Biochemist: The site on this DUF2653 domain-containing protein from Bacillales mixes hydrophobic side chains with charged ones. How can an antibody Fv cover the former while satisfying the latter?

The target: MEKLKLSEQDIVNALCLYIADKKQINPSDIGIELMWDEEYGFSASAAENGRSQILIQANMIEAIRFWLQHELNRDPFAASLELELDDDEGIIAFATYHR

The starting Fv: VH: QITLKESGPTLVKPTQTLTLTCTVSGFSLENYIVNWIRQPPGKALEWLGVILPFGLQGYNAAFMSRLTITKDNSKNQVVLTMNNMDPVDTATYYCARNLGNTDRAILDYWGQGTLVTVSS VL: DIQMTQSPSSLSASVGDRVTITCKASQDISKYLAWYQQKPGKAPKLLIYDASTRHTGVPDRFSGSGYGTDFTFTISSLQPEDIATYFCQQAYSYDGTFGQGTKLEIK

Computed backbone of the complex, before any changes:
């Protein structure tokens, strides 16, 4: 069993790369703000070229799967993924592999 | 108000390609995850695959060589394509949505299912 | 692959009986287990998720417990309308593996 930790910056980078790939724009042109709310849970605001959109947990997890595949050359579905709100580190994620 | 409905052929010959369409209402495919599941008569449920909101696809390894899931968000449709059908693929096919916004395969809304028979 | 072993495979009980079904995962799946009810000719219906959380509208006679690998589903007082097949399912990995089912019949 292997457990990979993604920092808040890793999650931001994953979202930037995923949106950039989908829209064929430069990742540096995308602003990401990660959010947590007691009622709605985890989300992110993504802004580019004067447009803004809200991404929910399912979208955020998909971006992390893309990042694992693209940046780490791993099977995007091999890990169990979990977002966490950490008192010291903010919004982080864990990817747990069983093989 | 949330609904999913499977449509497509109910009889397929061996070696043919099956195409099933899941038409959804009451939620957006841009935010929600749809799965395909099947159930051979009298047997357990088999998870086939998933399509994520932005289109990343995950498949059951046993079927991944002949299975494709696509979607058209503007038409509210998720499409299953399964090549090289065999009589053992006779089953009821369901589409189902994940509970809430979670990525966990907890399935709270199901279509009614469509029986697909594969025979000569 | 995560395998789900469900027992018993079939069960006969009387109205009012307490019914218990178990499910064992081949690996630690934390709390990520769901229970479904399926009546003949119908799609499965979600009863319980995250091992013990009752889905909206599910009667309180249905309950679940467990963590890790061993999980239990209980009907506290069996009703005639509870005749169905019951399935467990892991939701730890993306590929939601189901148990083989338990057919529940009334004596």
């Amino acid at each position: 069993m292997e457990k990979l930790k993604l920092s808040e910056q890793d999650i931001v980078n994953a979202l930037c790369l995923y949106i950039a790939d989908k829209k064929q724009i430069n990742p540096s042109d995308i602003g990401i703000e990660l959010m947590w709310d007691e009622e709605y849970g985890f989300s992110a605001s993504a802004a580019e070229n004067g447009r803004s959109q809200i991404l929910i947990q399912a979208n955020m997890i998909e971006a992390i799967r893309f990042w694992l595949q693209h940046e780490l050359n791993r099977d995007p579905f091999a890990a169990s993924l979990e977002l966490e709100l950490d008192d010291d580190e903010g919004i982080i994620a864990f990817a747990t592999y069983h093989r | 108000q949330i609904t999913l409905k499977e449509s497509g052929p109910t009889l397929v010959k061996p070696t043919q390609t099956l195409t099933l369409t899941c038409t959804v209402s009451g939620f957006s495919l841009e935010n929600y995850i749809v799965n395909w599941i099947r159930q051979p008569p009298g047997k357990a449920l088999e998870w086939l695959g998933v399509i994520l909101p932005f289109g990343l696809q995950g498949y059951n390894a046993a079927f991944m060589s002949r299975l494709t899931i696509t979607k058209d968000n503007s038409k509210n449709q998720v499409v299953l394509t399964m090549n090289n059908m065999d009589p053992v693929d006779t089953a009821t096919y369901y589409c189902a949505r994940n509970l809430g916004n979670t990525d966990r395969a907890i399935l709270d809304y199901w279509g009614q299912g469509t029986l697909v028979t594969v025979s000569s | 692959d995560i395998q789900m072993t469900q027992s018993p495979s079939s069960l006969s009980a009387s109205v009012g009986d307490r019914v218990t079904i178990t499910c064992k995962a081949s690996q630690d799946i934390s709390k990520y287990l769901a229970w479904y009810q399926q009546k003949p000719g119908k799609a499965p219906k979600l009863l319980i998720y995250d091992a013990s959380t009752r889905h909206t509208g599910v009667p309180d006679r249905f309950s679940g417990s467990g963590y890790g690998t061993d999980f239990t589903f209980t009907i506290s007082s069996l009703q005639p309308e509870d005749i169905a097949t019951y399935f467990c399912q892991q939701a730890y990995s993306y590929d939601g593996t189901f148990g083989q089912g338990t057919k529940l019949e009334i004596k």

Structural biologist: Every structure and outcome here is predicted, and none is measured. Numbering is sequential along each chain. Antibody residues carry VH or VL, and the rest are the target's.

Biochemist: How does VH F54I+D103L compare with the start?

Structural biologist: It probably underperforms badly. VH Phe54 originally rests against Tyr18 and Glu62, while VH Asp103 hydrogen-bonds to Gln57. The mutant gives up both ring and carboxylate and has no reliable pose, so neither can be singled out.

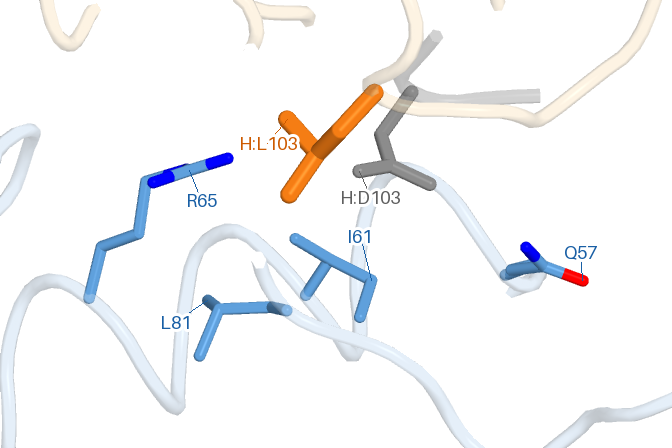
VH D103L overlaid on the starting pose, with the old side chain gray, the new orange, and target Gln57, Ile61 and Arg65 blue. Throughout, dashed lines are the polar contacts of just the one model drawn; only those that persist from model to model count as bonds in the text.

Biochemist: Is binding worse or better with VH N101L?

Structural biologist: Far worse, by prediction. VH Asn101 lies against Ile56 and pairs backbones with Ala58. Leucine may disturb that close polar fit, though the mutant cannot be placed confidently.

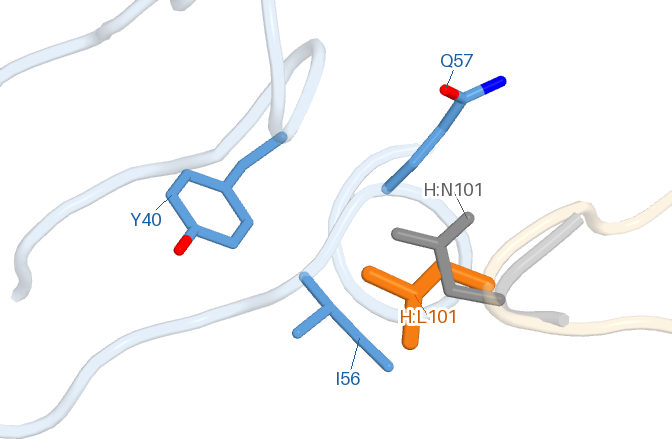
VH N101L beside target Tyr40, Ile56 and Gln57.

Biochemist: Does VH F54P + VL Q27G enhance affinity?

Structural biologist: No, predicted affinity drops sharply. VL Gln27 only grazes His98, but the VH Phe54 backbone hydrogen-bonds to Lys22 and Glu62. Proline lacks both the aromatic ring and an amide hydrogen, a plausible cost, although no dependable pose emerges.

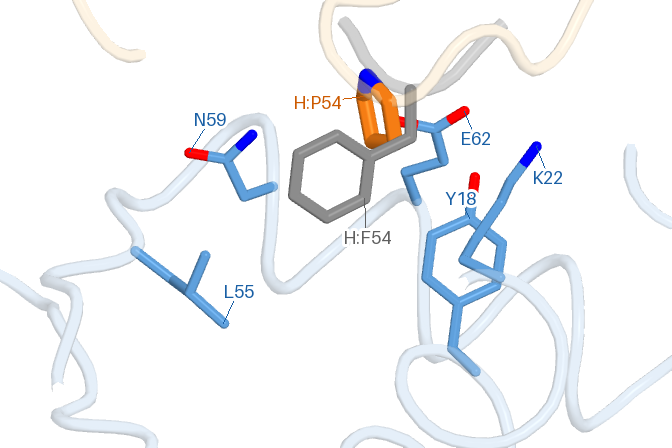
VH F54P overlaid on the starting pose near target Tyr18, Lys22 and Glu62.

Biochemist: Evaluate VH L52I + VL Y94W.

Structural biologist: It probably falls far short of the start. VH Leu52 and VL Tyr94 both contact Phe77. Altered branching or a larger ring might crowd it, but the mutant's placement is uncertain.

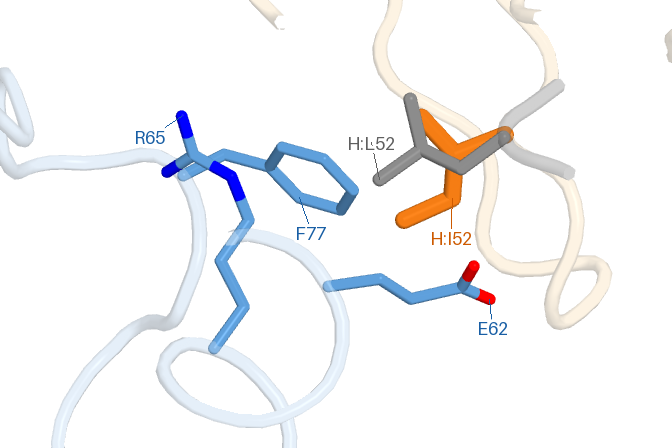
VH L52I beside target Glu62, Arg65 and Phe77.

Biochemist: Worse or better with VH N31Y+F54D?

Structural biologist: Much worse in the model, with no convincing pose. VH Asn31 originally hydrogen-bonds to Asn59, and VH Phe54 lies against Glu62. Aspartate might repel that glutamate, though either mutation could be responsible.

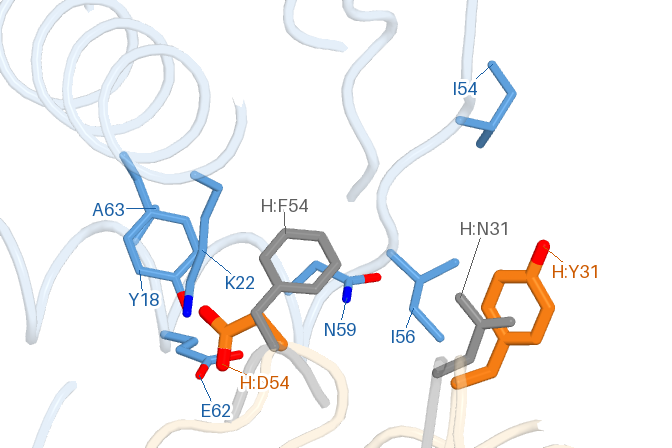
VH N31Y+F54D overlaid on the starting pose near target Tyr18, Ile56, Asn59 and Glu62.

Biochemist: Does VH P53I raise affinity?

Structural biologist: Yes, predicted affinity rises, making this the current lead. Proline only brushes Ala58, Asn59 and Glu62, whereas VH Ile53 hydrogen-bonds to Glu62 through its backbone. The newly available amide hydrogen probably outweighs the lost bonds from VH Glu30 and VH Asn31 to Asn59.

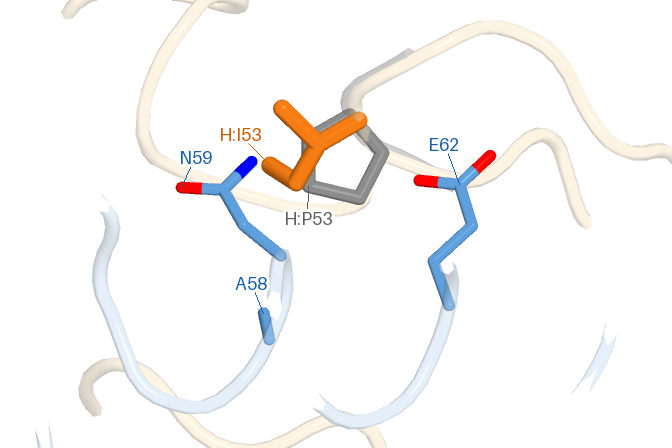
VH P53I beside target Ala58, Asn59 and Glu62.

Biochemist: How does VH L52K+T102E compare with that lead?

Structural biologist: It probably does far worse. VH Leu52 contacts Glu62 and Phe77, while VH Thr102 skims Gln57 and Ala58. Burying new charges could be costly, but no trustworthy pose supports that explanation.

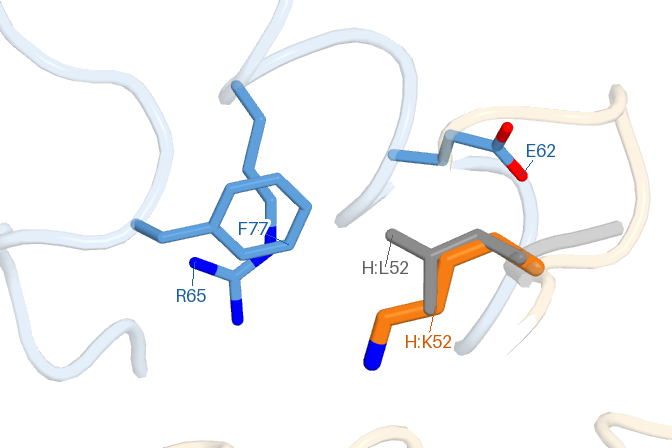
VH L52K beside target Glu62, Arg65 and Phe77.

Biochemist: Is binding worse or better with VL Y32D+Y94V?

Structural biologist: It is predicted to be far worse. VL Val94 still reaches Phe77, but VL Asp32 loses the tyrosine's hydrogen bond to Glu82, perhaps because it is short and like-charged. VH Arg104 also releases the Leu81 backbone.

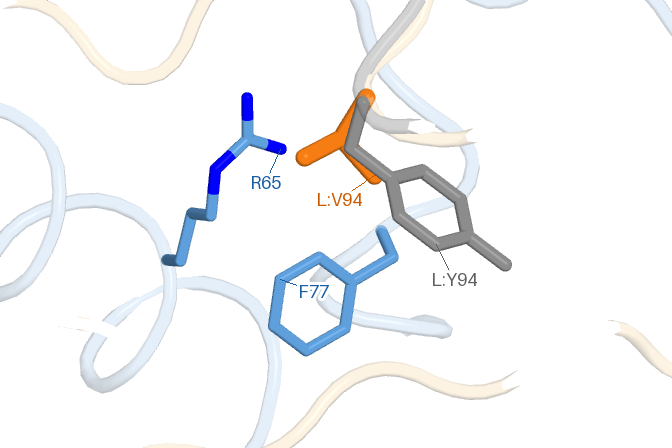
VL Y94V beside target Arg65 and Phe77.

Biochemist: Does VH N31V+D103A enhance affinity?

Structural biologist: No, computed affinity is diminished. VH Val31, like the asparagine, hardly reaches Ile56. In the current lead, VH Asp103 forms a salt bridge with Arg65. Alanine keeps the Ile61 contact and adds Ala58, which probably cannot repay the lost charge pair.

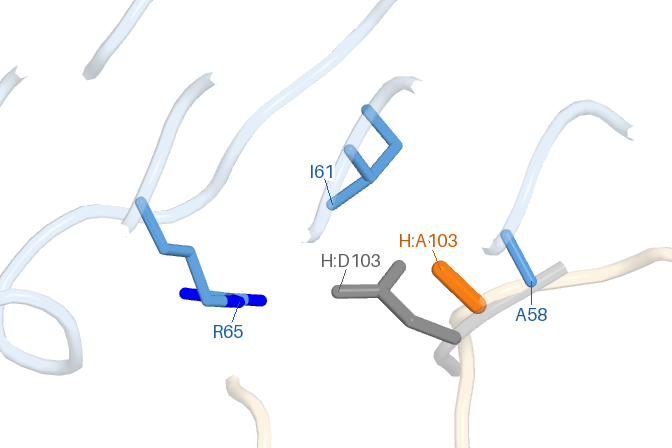
VH D103A beside target Ala58, Ile61 and Arg65.

Biochemist: Evaluate VH I53E against the current lead.

Structural biologist: It probably underperforms by a wide margin. Glutamate keeps the backbone bond to Glu62 and adds a hydrogen bond to Asn59, while VH Phe54 loses its bond to Lys22. Placing a carboxylate near Glu62 likely costs more than the new bond returns.

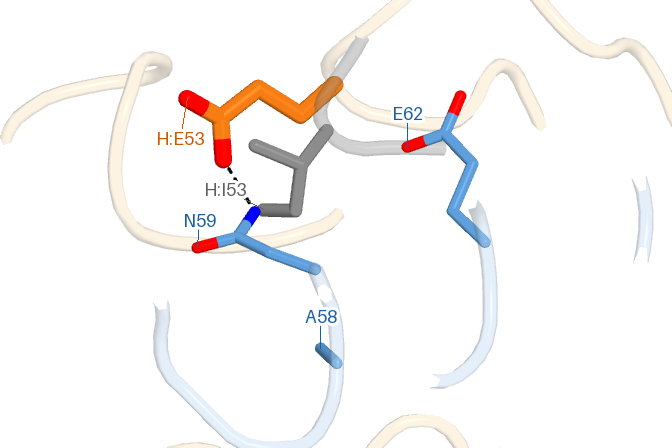
VH I53E beside target Ala58, Asn59 and Glu62.

Biochemist: Worse or better with VH L52Q + VL Y92D?

Structural biologist: Much worse, as modelled. VH Gln52 retains leucine's contacts with Glu62 and Phe77, although it is more polar. VL Asp92 still bonds to Ser80 but loses tyrosine's packing there, along with its packing and hydrogen bond to His98. Either change could contribute.

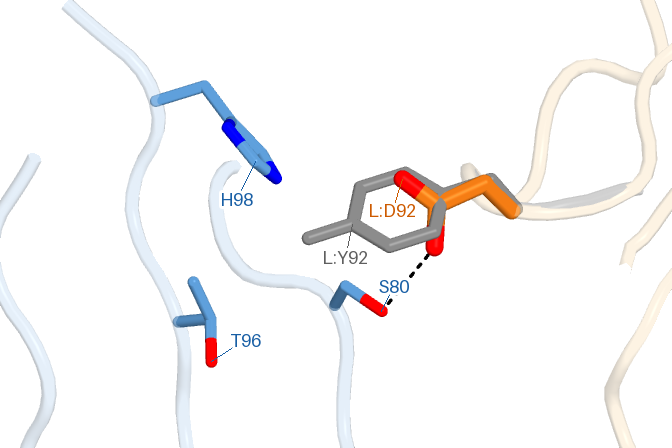
VL Y92D beside target Ser80, Thr96 and His98.

Biochemist: Does VH F54W+G100Y improve affinity?

Structural biologist: Yes, it is predicted to, and becomes the current lead. Where VH Phe54 leans on Tyr18 and Lys22, tryptophan spreads across Tyr18, Ile19, Leu55, Asn59 and Glu62, retaining the backbone bonds and adding one to Tyr18. VH Tyr100 meets Ile56, where glycine has no stable contact. Both plausibly bury more hydrophobic surface, so the credit cannot be divided.

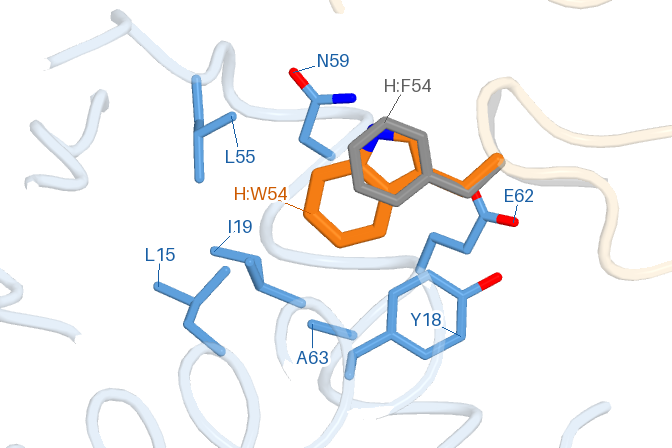
VH F54W among target Leu15, Tyr18, Ile19, Leu55 and Glu62.

Biochemist: How does VH G58L + VL Y32F compare?

Structural biologist: It probably falls far below the current lead. VH Leu58 settles against Phe77, which glycine scarcely reaches, while VL Phe32 touches Glu82 without hydrogen-bonding. The missing hydroxyl may matter, or leucine may strain its loop, since VH Ile53 loses contact with Ile56.

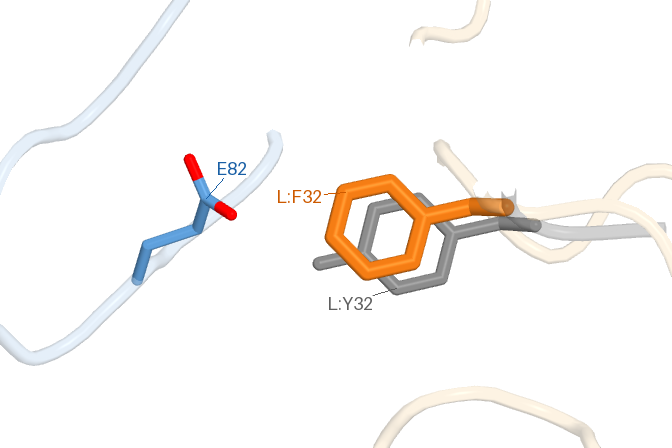
VL Y32F beside target Glu82.

Biochemist: Is binding worse or better with VH Q57K + VL D95P?

Structural biologist: Better, by prediction, so both join the current lead. Their own contacts don't explain it: VH Lys57 only grazes Phe77, as glutamine does, and neither residue at VL 95 steadily engages the target. The effect may be indirect, as VH Val50 now meets Phe77, VL Tyr94 meets Arg65, and VH Asn101 regains a backbone pairing with Ala58 that the previous lead lacks.

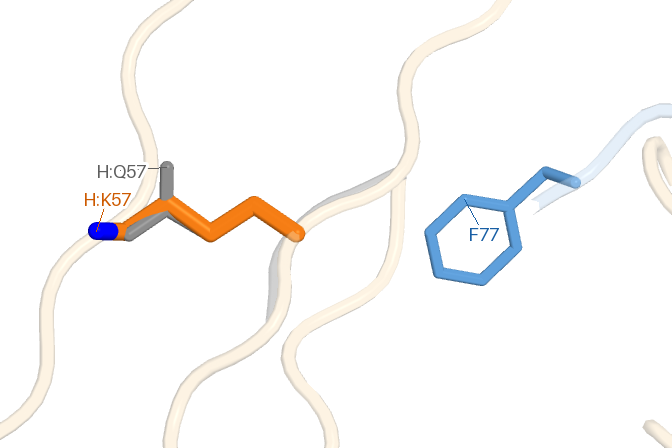
VH Q57K beside target Phe77.

Biochemist: Does VH W54R enhance affinity?

Structural biologist: No, expected affinity is greatly diminished. Arginine still touches Tyr18 and Glu62 but loses tryptophan's contacts with Leu15, Ile19, Leu55 and Asn59, plus the backbone bonds to Tyr18 and Lys22. Despite the nearby glutamate, this pocket seems to prefer a broad ring to a positive charge.

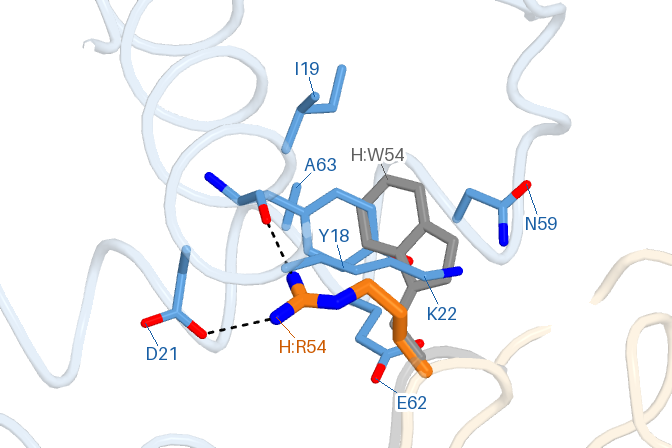
VH W54R among target Tyr18, Ile19, Lys22 and Glu62.

Biochemist: Evaluate VH N31W+R104S.

Structural biologist: It probably underperforms the current lead. VH Trp31 turns a glancing contact with Ile56 into packing, but VH Ser104 forfeits arginine's hydrogen bonds to Ser80 and the Leu81 backbone, and its salt bridge with Glu82. That network is likely worth more than the added packing.

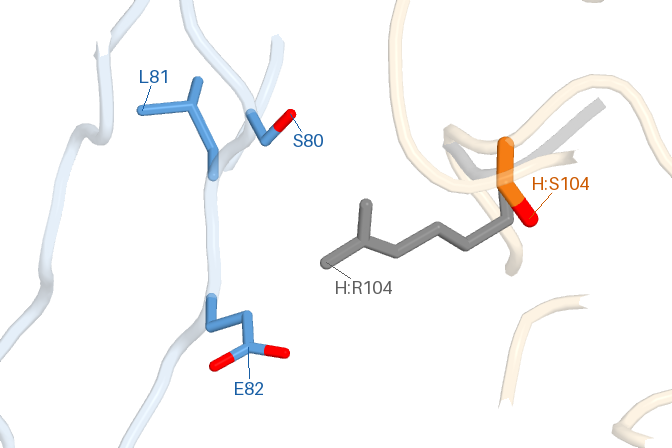
VH R104S beside target Ser80, Leu81 and Glu82.

Biochemist: Which design is best overall?

Structural biologist: The one carrying VH P53I+F54W+Q57K+G100Y and VL D95P. It is predicted to bind far better than the start, with a confidently modelled interface.

Its sequence: VH: QITLKESGPTLVKPTQTLTLTCTVSGFSLENYIVNWIRQPPGKALEWLGVILIWGLKGYNAAFMSRLTITKDNSKNQVVLTMNNMDPVDTATYYCARNLYNTDRAILDYWGQGTLVTVSS VL: DIQMTQSPSSLSASVGDRVTITCKASQDISKYLAWYQQKPGKAPKLLIYDASTRHTGVPDRFSGSGYGTDFTFTISSLQPEDIATYFCQQAYSYPGTFGQGTKLEIK

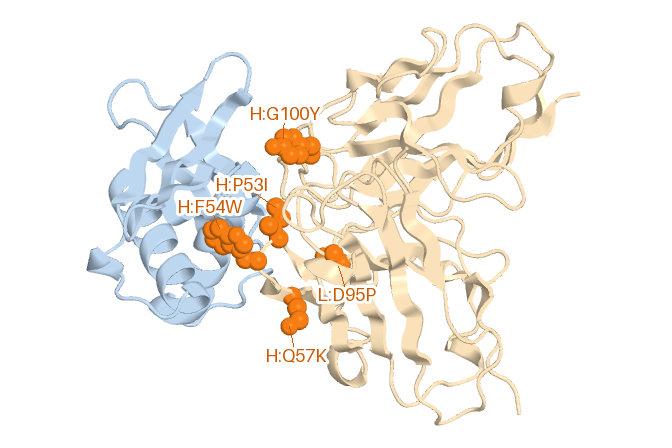
The final complex, with the target pale blue, the binder pale orange and side chains that differ from the start as orange spheres.

Biochemist: So what does this target want from a binder?

Structural biologist: The predictions favor a large aromatic at VH 54, against Leu15, Tyr18, Ile19 and Leu55, with the backbone of VH 53 to 56 hydrogen-bonding to Glu62. Isoleucine suits VH 53 better than proline or glutamate. VH Leu52, VH Leu56 and VL Tyr94 supply nonpolar surface for Phe77, as VH Tyr100 does for Ile56.

They also favor keeping the polar partners: VH Asn101 with the backbone of Gln57 and Ala58, VH Asp103 with Arg65, VH Arg104 and VL Tyr32 with Glu82, and VL Tyr92 with Ser80 and His98. They disfavor acids near Glu62 or Glu82, charge at VH 54, and trading these polar partners for hydrophobic ones. The evidence is firmest at VH 53, 54 and 101, where single mutations isolate the effect.